Mutating a minibinder against a TrkA family potassium uptake protein

The binder covered a mostly helical surface, where hydrophobic side chains lie among polar and charged ones, on a TrkA family potassium uptake protein from unclassified Actinomycetota. The sequence may be just one domain of that protein.

Target: MHVVIAGCGRVGSGLARDLVTQGFHVSIIDESPEAFHLLGDDFPGEFVVGRALDWHVLREAGIQEAVAFVACTDGDNTNIVIAQIAQKKYGIGCAVARVYDPLRAELFAQAGIRTVCPTRDVRVALFDAVRSCQLPAAEG

Starting binder: SFKERFEKVLRELASKETNPKARILIEIILDFVEDEDDEEIFRLLLKIFKEHAKDNPAFEEVARILEKLFEELEK

Predicted structure:
Amino acid sequence: MHVVIAGCGRVGSGLARDLVTQGFHVSIIDESPEAFHLLGDDFPGEFVVGRALDWHVLREAGIQEAVAFVACTDGDNTNIVIAQIAQKKYGIGCAVARVYDPLRAELFAQAGIRTVCPTRDVRVALFDAVRSCQLPAAEG
Amino acid sequence: SFKERFEKVLRELASKETNPKARILIEIILDFVEDEDDEEIFRLLLKIFKEHAKDNPAFEEVARILEKLFEELEK
């Protein structure tokens, strides 16, 4: 099963390696060839240099055969749009966008794509951590 | 040009829009208009707006304006 990832930062490269260990064939896209150093010398998948909005780049990455698409570039707007393209143009049922802005993430949640909002997820986790602490009583 | 006219209409609409969700959609389109001339991308953006319009009347107005602009483009 083939997964295409847009963005080879720390999240994208880590995800690519995790998916390979699970038996997926992975292609990952980044504009900067230097970003692919994060994959390591032994990465068995493919890397494609280019813009994820370029139809030739998406086809070179194998988007027509992909079962999932993940957009985790640095830009929320870019991630939202390329995940929508994956879903609407290429019929990928598992199109996921990383979206840092919670309002954007909420707006596009369940709109044919899935969103993952690190800002909201971390805020919730930190709040839960504080609530789970045994806090001392206020002293007068 | 069409791109410049498109940007101008969108910026005016964004400046008058009070619904933050509708404003975000306009801003996403503006980001893409600056970098893209591909009509297929604009048609996909219109589909996105139409899907969101089902539950949000502000999106319906933006979608109608964009649809009118696309009809002018095809002439």

The 75-residue binder presented mainly its second and third helices. Every structure and binding outcome here was computed, not measured. Each mutant was compared with the parent, meaning the best design up to that point. Mutations always refer to the binder.

1. I24W, F32I and E40W came together. In helix 2, Ile24 had touched target Leu103, Arg104 and Leu107, and Phe32 target Leu53, Asn77, Thr78 and Val81; in helix 3, Glu40 had paired with target Lys89. Predicted affinity fell. No reliable pose emerged. The bulky tryptophans may have fitted poorly, but no mutation was isolated.

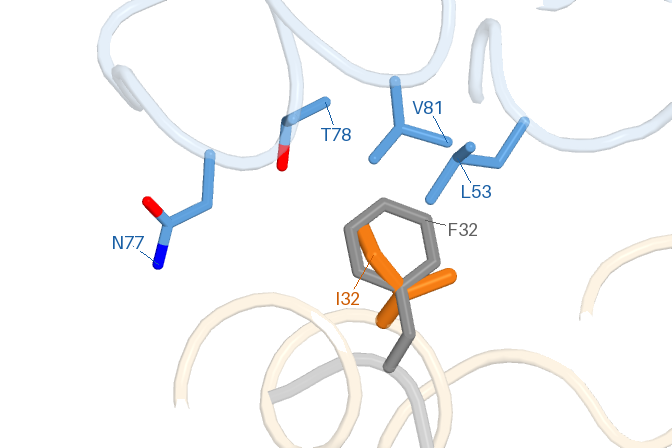
F32I beside target Leu53, Asn77, Thr78 and Val81, with the old side chain gray, the new orange and the target blue. In every panel, a dashed line is a polar contact in that particular model; the text counts only contacts that most of the models share.

2. E51Q neutralized a helix 3 glutamate that formed a salt bridge with target Lys88. This was computed to be unfavorable, and the binder could not be placed with confidence. Glutamine has a similar shape, so the charge probably mattered.

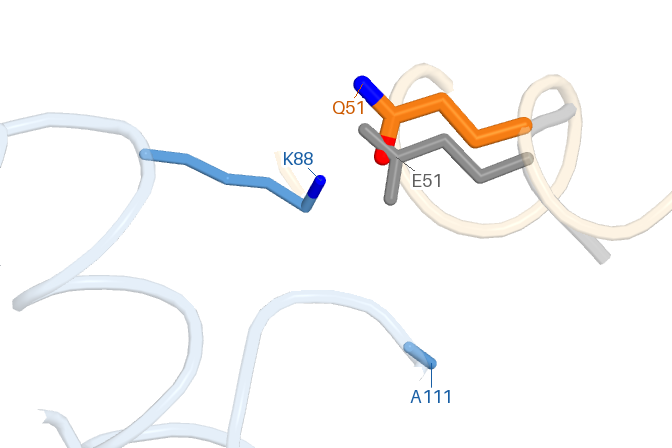
E51Q, overlaid on the parent's pose, near target Lys88 and Ala111.

3. D31E lengthened a helix 2 side chain that hydrogen-bonded to target Asn77. Predicted binding was essentially unchanged, and the parent stayed. Glu31 kept the bond and added packing on Asn77, suggesting that either acid could serve.

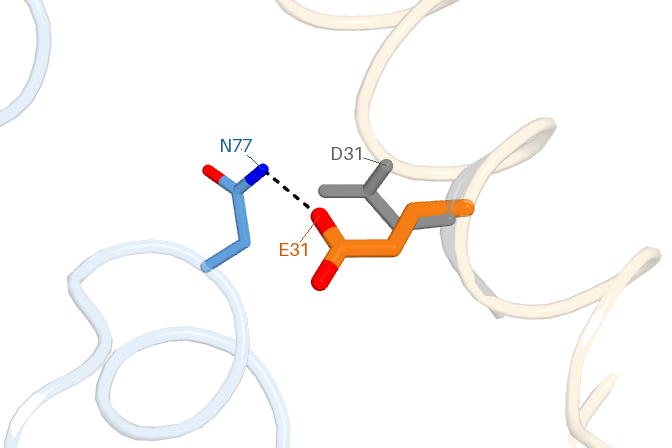
D31E beside target Asn77.

4. I28L and D35K both altered helix 2, where Ile28 lay against target Asn77 and Phe108 and Asp35 had no stable partner. The pair gave a predicted gain and became the parent. Leu28 also reached target Ile80, while Lys35 found no lasting contact. Binder Lys21 and His52 gained hydrogen bonds, although contacts with target Trp55 were lost. Leucine's different branching may have fitted better, but the credit belongs to the pair.

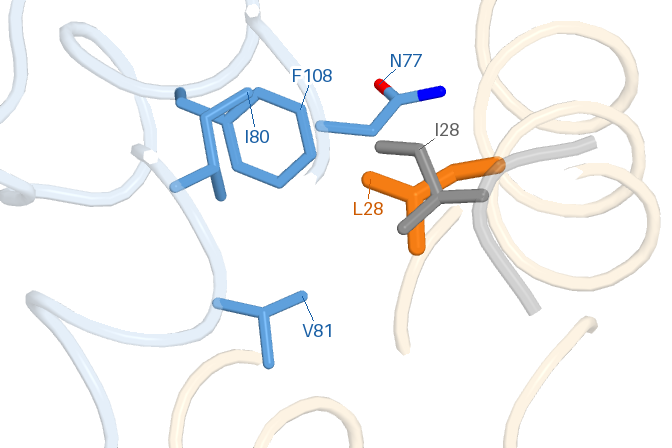
I28L among target Asn77, Ile80, Val81 and Phe108.

5. L44F replaced a helix 3 leucine resting on target Ile85. It was predicted to boost binding and was carried forward. Phe44 spanned target Gln84, Ile85 and Lys88, its broad ring probably covering more of their nonpolar carbons.

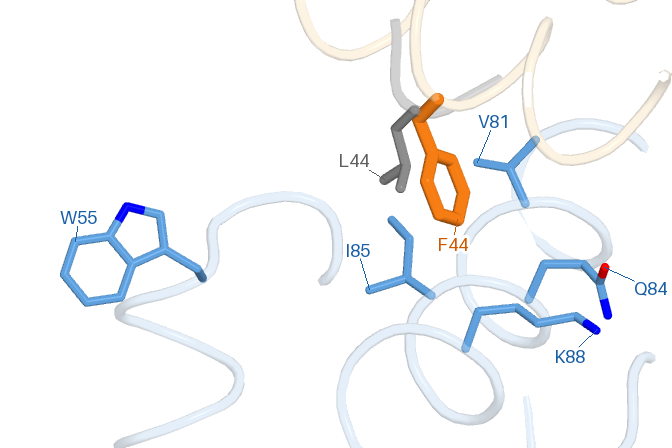
L44F with target Trp55, Val81, Gln84, Ile85 and Lys88.

6. L28V and F59A shrank two side chains: Leu28, against target Asn77 and Phe108, and the loop residue Phe59, against target Leu107, Phe108 and Ala111. The result was a predicted loss. Val28 kept both partners, but Ala59 had no persistent contact. Reduced hydrophobic coverage around Phe108 is a plausible cause.

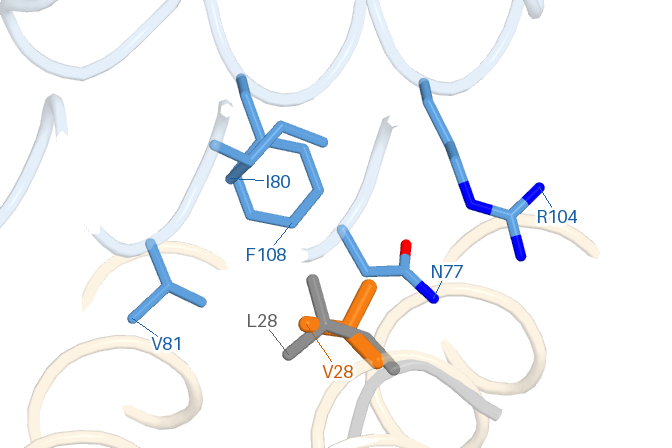
L28V with target Asn77, Ile80, Val81, Arg104 and Phe108.

7. L25Y put an aromatic ring in helix 2, where leucine touched target Leu107 and Phe108. Predicted affinity dropped. Tyr25 retained both partners, but contacts shifted elsewhere, and the salt bridge from binder Glu51 to target Lys88 disappeared. The larger ring may have nudged the binder out of position.

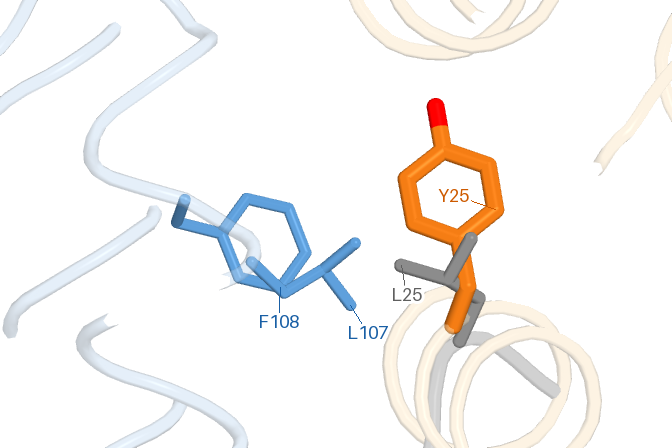
L25Y beside target Leu107 and Phe108.

8. L28E and L45H made two leucines polar. Leu28 contacted target Asn77 and Phe108, while Leu45 in helix 3 only grazed target Val81. The combination was computed to be strongly unfavorable, with no dependable pose. Burying a carboxylate or histidine against hydrophobic surface probably cost too much.

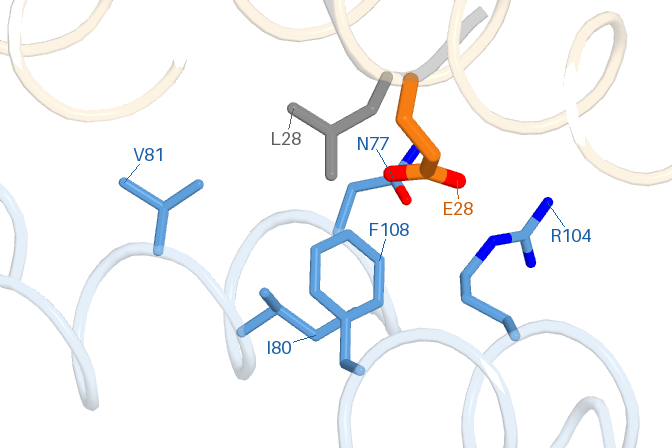
L28E, overlaid on the parent's pose, with target Asn77, Ile80, Val81, Arg104 and Phe108.

9. L25F and N56F replaced the leucine on target Leu107 and Phe108 and a loop asparagine that brushed target Gln110. A large predicted loss followed, and the binding mode became uncertain. Together with the tyrosine mutant, this suggests limited room at 25, though Phe56 may have contributed.

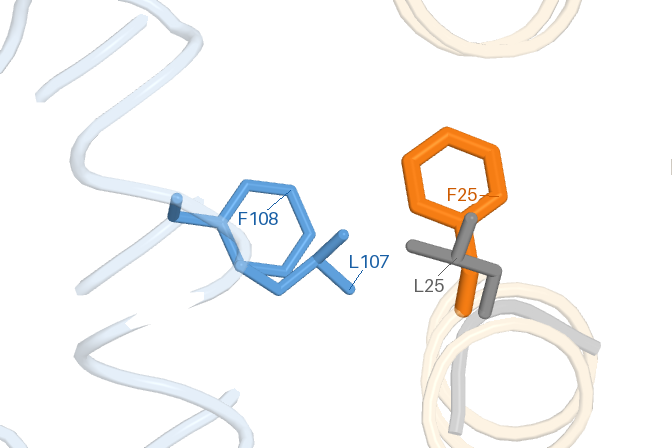
L25F beside target Leu107 and Phe108.

10. E27T and I48H changed Glu27 in helix 2, in marginal contact with target Asn77, and Ile48 in helix 3, against target Gln84. Predicted affinity fell steeply. No convincing complex was modelled. Histidine may have packed poorly, or threonine may have weakened the helix.

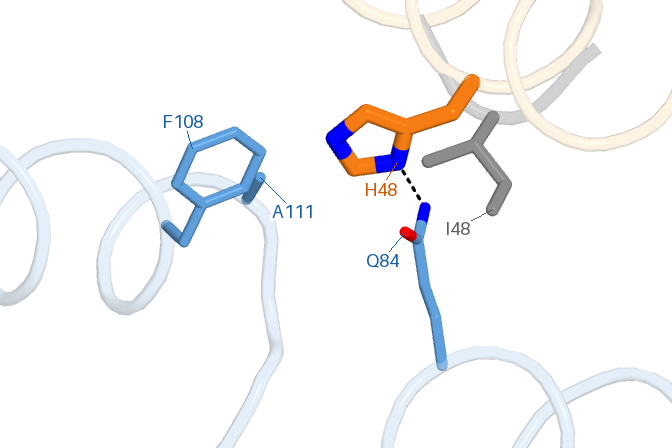
I48H near target Gln84, Phe108 and Ala111.

11. P20I and D31T altered helix 2, where Pro20 skimmed target Leu103 and Asp31 hydrogen-bonded to target Asn77. They were predicted to diminish binding sharply. Yet Ile20 packed against Leu103 and Thr31 kept the hydrogen bond. Binder Phe59 lost target Phe108, but the contacts do not explain so large a drop.

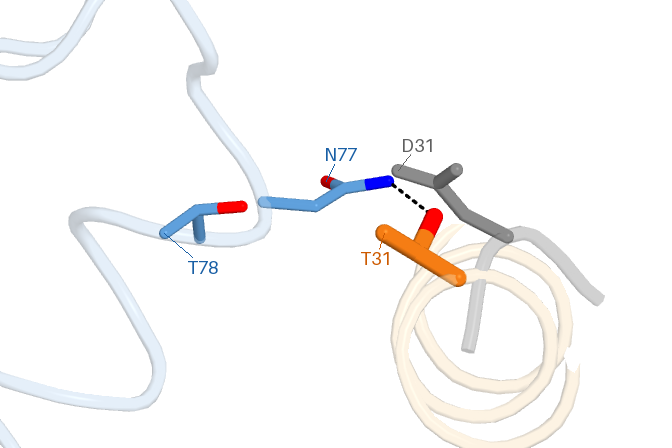
D31T beside target Asn77 and Thr78.

12. K21A trimmed a helix 2 lysine lying against target Leu107. This brought a predicted loss. Ala21 still touched Leu107, but a methyl group presumably covered less of it than lysine's long chain.

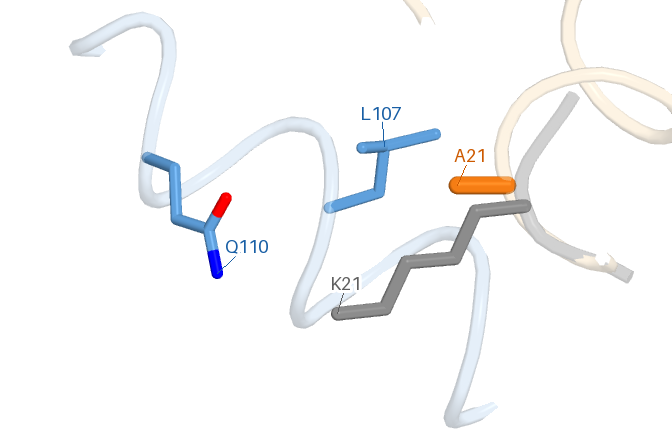
K21A near target Leu107 and Gln110.

13. E27K reversed a charge at the fringe of target Asn77, and F44Y added a hydroxyl to the ring on target Gln84, Ile85 and Lys88. The pair was computed to be highly unfavorable. Lys27 remained peripheral. Tyr44 kept Lys88 and hydrogen-bonded to the backbone of target Lys89, but left Gln84 and Ile85. Lost packing could be responsible, as could repulsion between Lys27 and target Arg104.

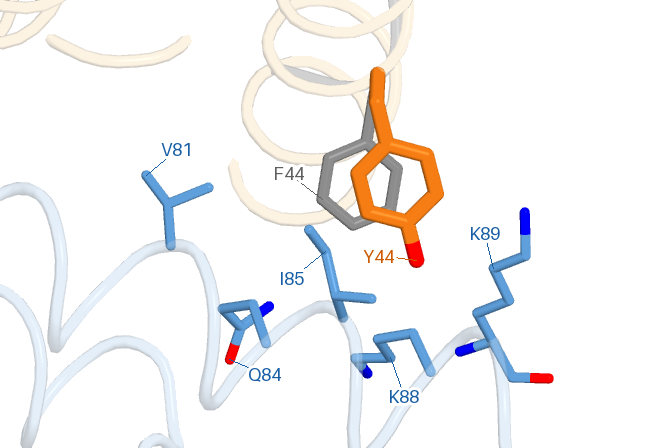
F44Y with target Val81, Gln84, Ile85, Lys88 and Lys89.

14. R5K changed a helix 1 residue with no regular target contact, and I41E a helix 3 residue that hardly reached target Val81. Predicted affinity rose, making this the parent. Lys5 stayed out of the interface. Glu41 packed against target Trp55 and hydrogen-bonded to its backbone, despite the like charge of target Asp54 nearby. That anchor probably helped, although it was not tested alone and binder Asp31 lost its bond to Asn77.

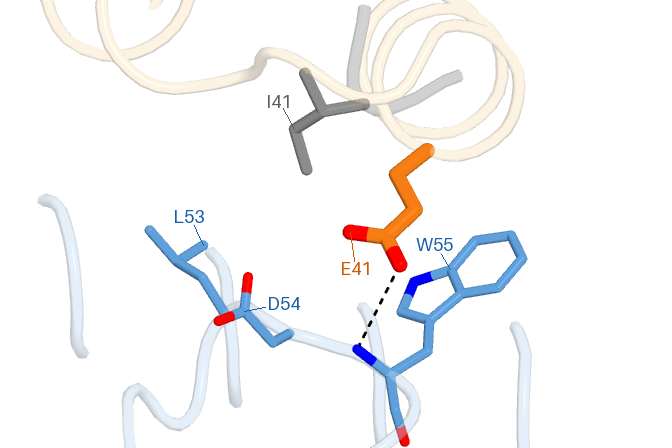
I41E near target Leu53, Asp54 and Trp55, with the old binder overlaid on the new pose.

15. F44M exchanged the ring, by then against target Trp55, Lys88 and Lys89, for a flexible chain. The predicted loss was large, and no trustworthy pose remained. Like the earlier leucine, methionine probably could not match phenylalanine's flat packing surface.

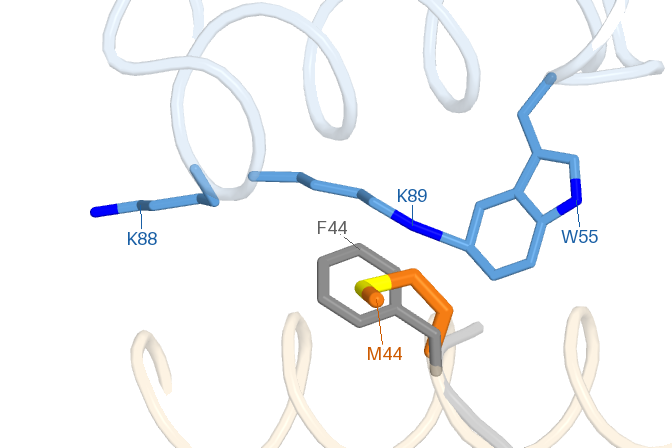
F44M near target Trp55, Lys88 and Lys89.

16. F32V, E36V and L45I were combined. Phe32 had covered target Leu53, Asn77, Thr78 and Val81, the loop residue Glu36 had brushed target Arg51 and Leu53, and Leu45 had touched target Ile85. The trio was computed to be favorable and was kept. Both valines made only faint contact, while Ile45 reached Val81 as well as Ile85. Binder Glu27 regained its salt bridge to target Arg104, and Asp31 its bond to Asn77. Less bulk may have let helix 2 settle differently, but individual contributions are unknown.

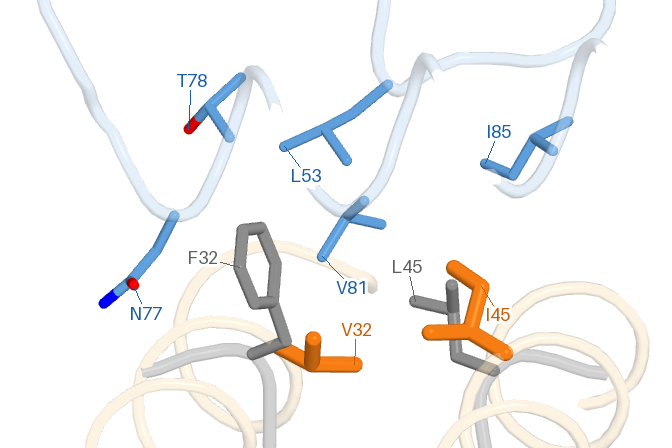
F32V and L45I with target Leu53, Asn77, Thr78, Val81 and Ile85.

17. I48M and H52T altered helix 3. Ile48 lay on target Gln84 and Lys88, while His52 hydrogen-bonded to Gln84 and touched target Ala111 and Ile113. They were predicted to diminish binding. Met48 added Ile85, and Thr52 kept the hydrogen bond but lost Ala111 and Ile113. The missing ring packing may have outweighed the extra contact.

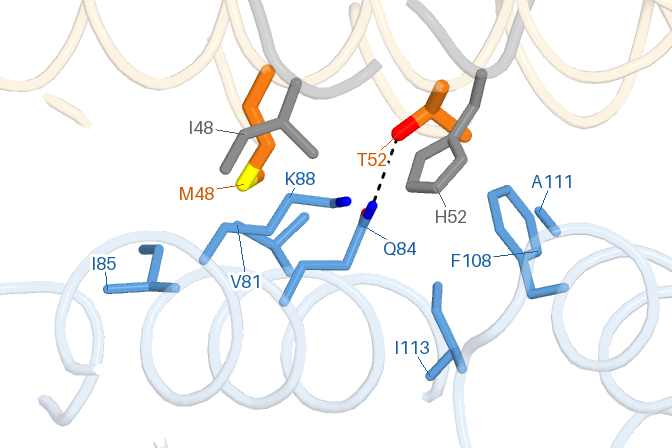
I48M and H52T with target Val81, Gln84, Ile85, Lys88, Phe108, Ala111 and Ile113.

The best design was mutant 16, carrying R5K, I28L, F32V, D35K, E36V, I41E, L44F and L45I. Its interface was modelled confidently, and its predicted binding was far better than the starting binder's.

Final binder: SFKEKFEKVLRELASKETNPKARILIELILDVVEKVDDEEEFRFILKIFKEHAKDNPAFEEVARILEKLFEELEK

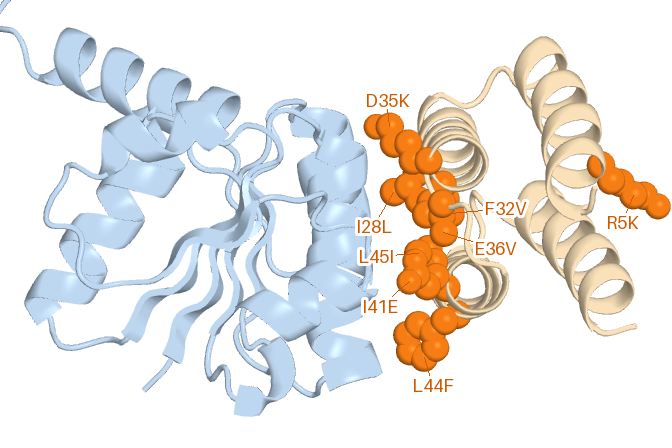
The final complex, with the target pale blue, the binder pale orange and mutated side chains as orange spheres.

The predictions favored a hydrophobic center: binder Leu28, Ile45 and Phe49 over target Ile80, Val81, Ile85 and Phe108, with Ile24, Phe59 and the long chain of Lys21 covering target Leu107. Phenylalanine at 44, against target Trp55, Lys88 and Lys89, had the clearest support from single mutations. Beside it, Ile48 packed on target Gln84 and Lys88, and His52 combined a hydrogen bond to Gln84 with packing on Ala111 and Ile113.

Around that center, the favored design placed acids at binder 27, 31 and 41 for target Arg104, Asn77 and the Trp55 backbone, while Lys35 hydrogen-bonded to target Arg51 and Thr78. The predictions argued against aromatics at binder 25, methionine at 44, alanine at 21 and neutralizing Glu51. Less certainly, since the mutations came in pairs, they disfavored polar residues at 28, 45 and 48, tyrosine at 44, and smaller side chains at 52 and 59.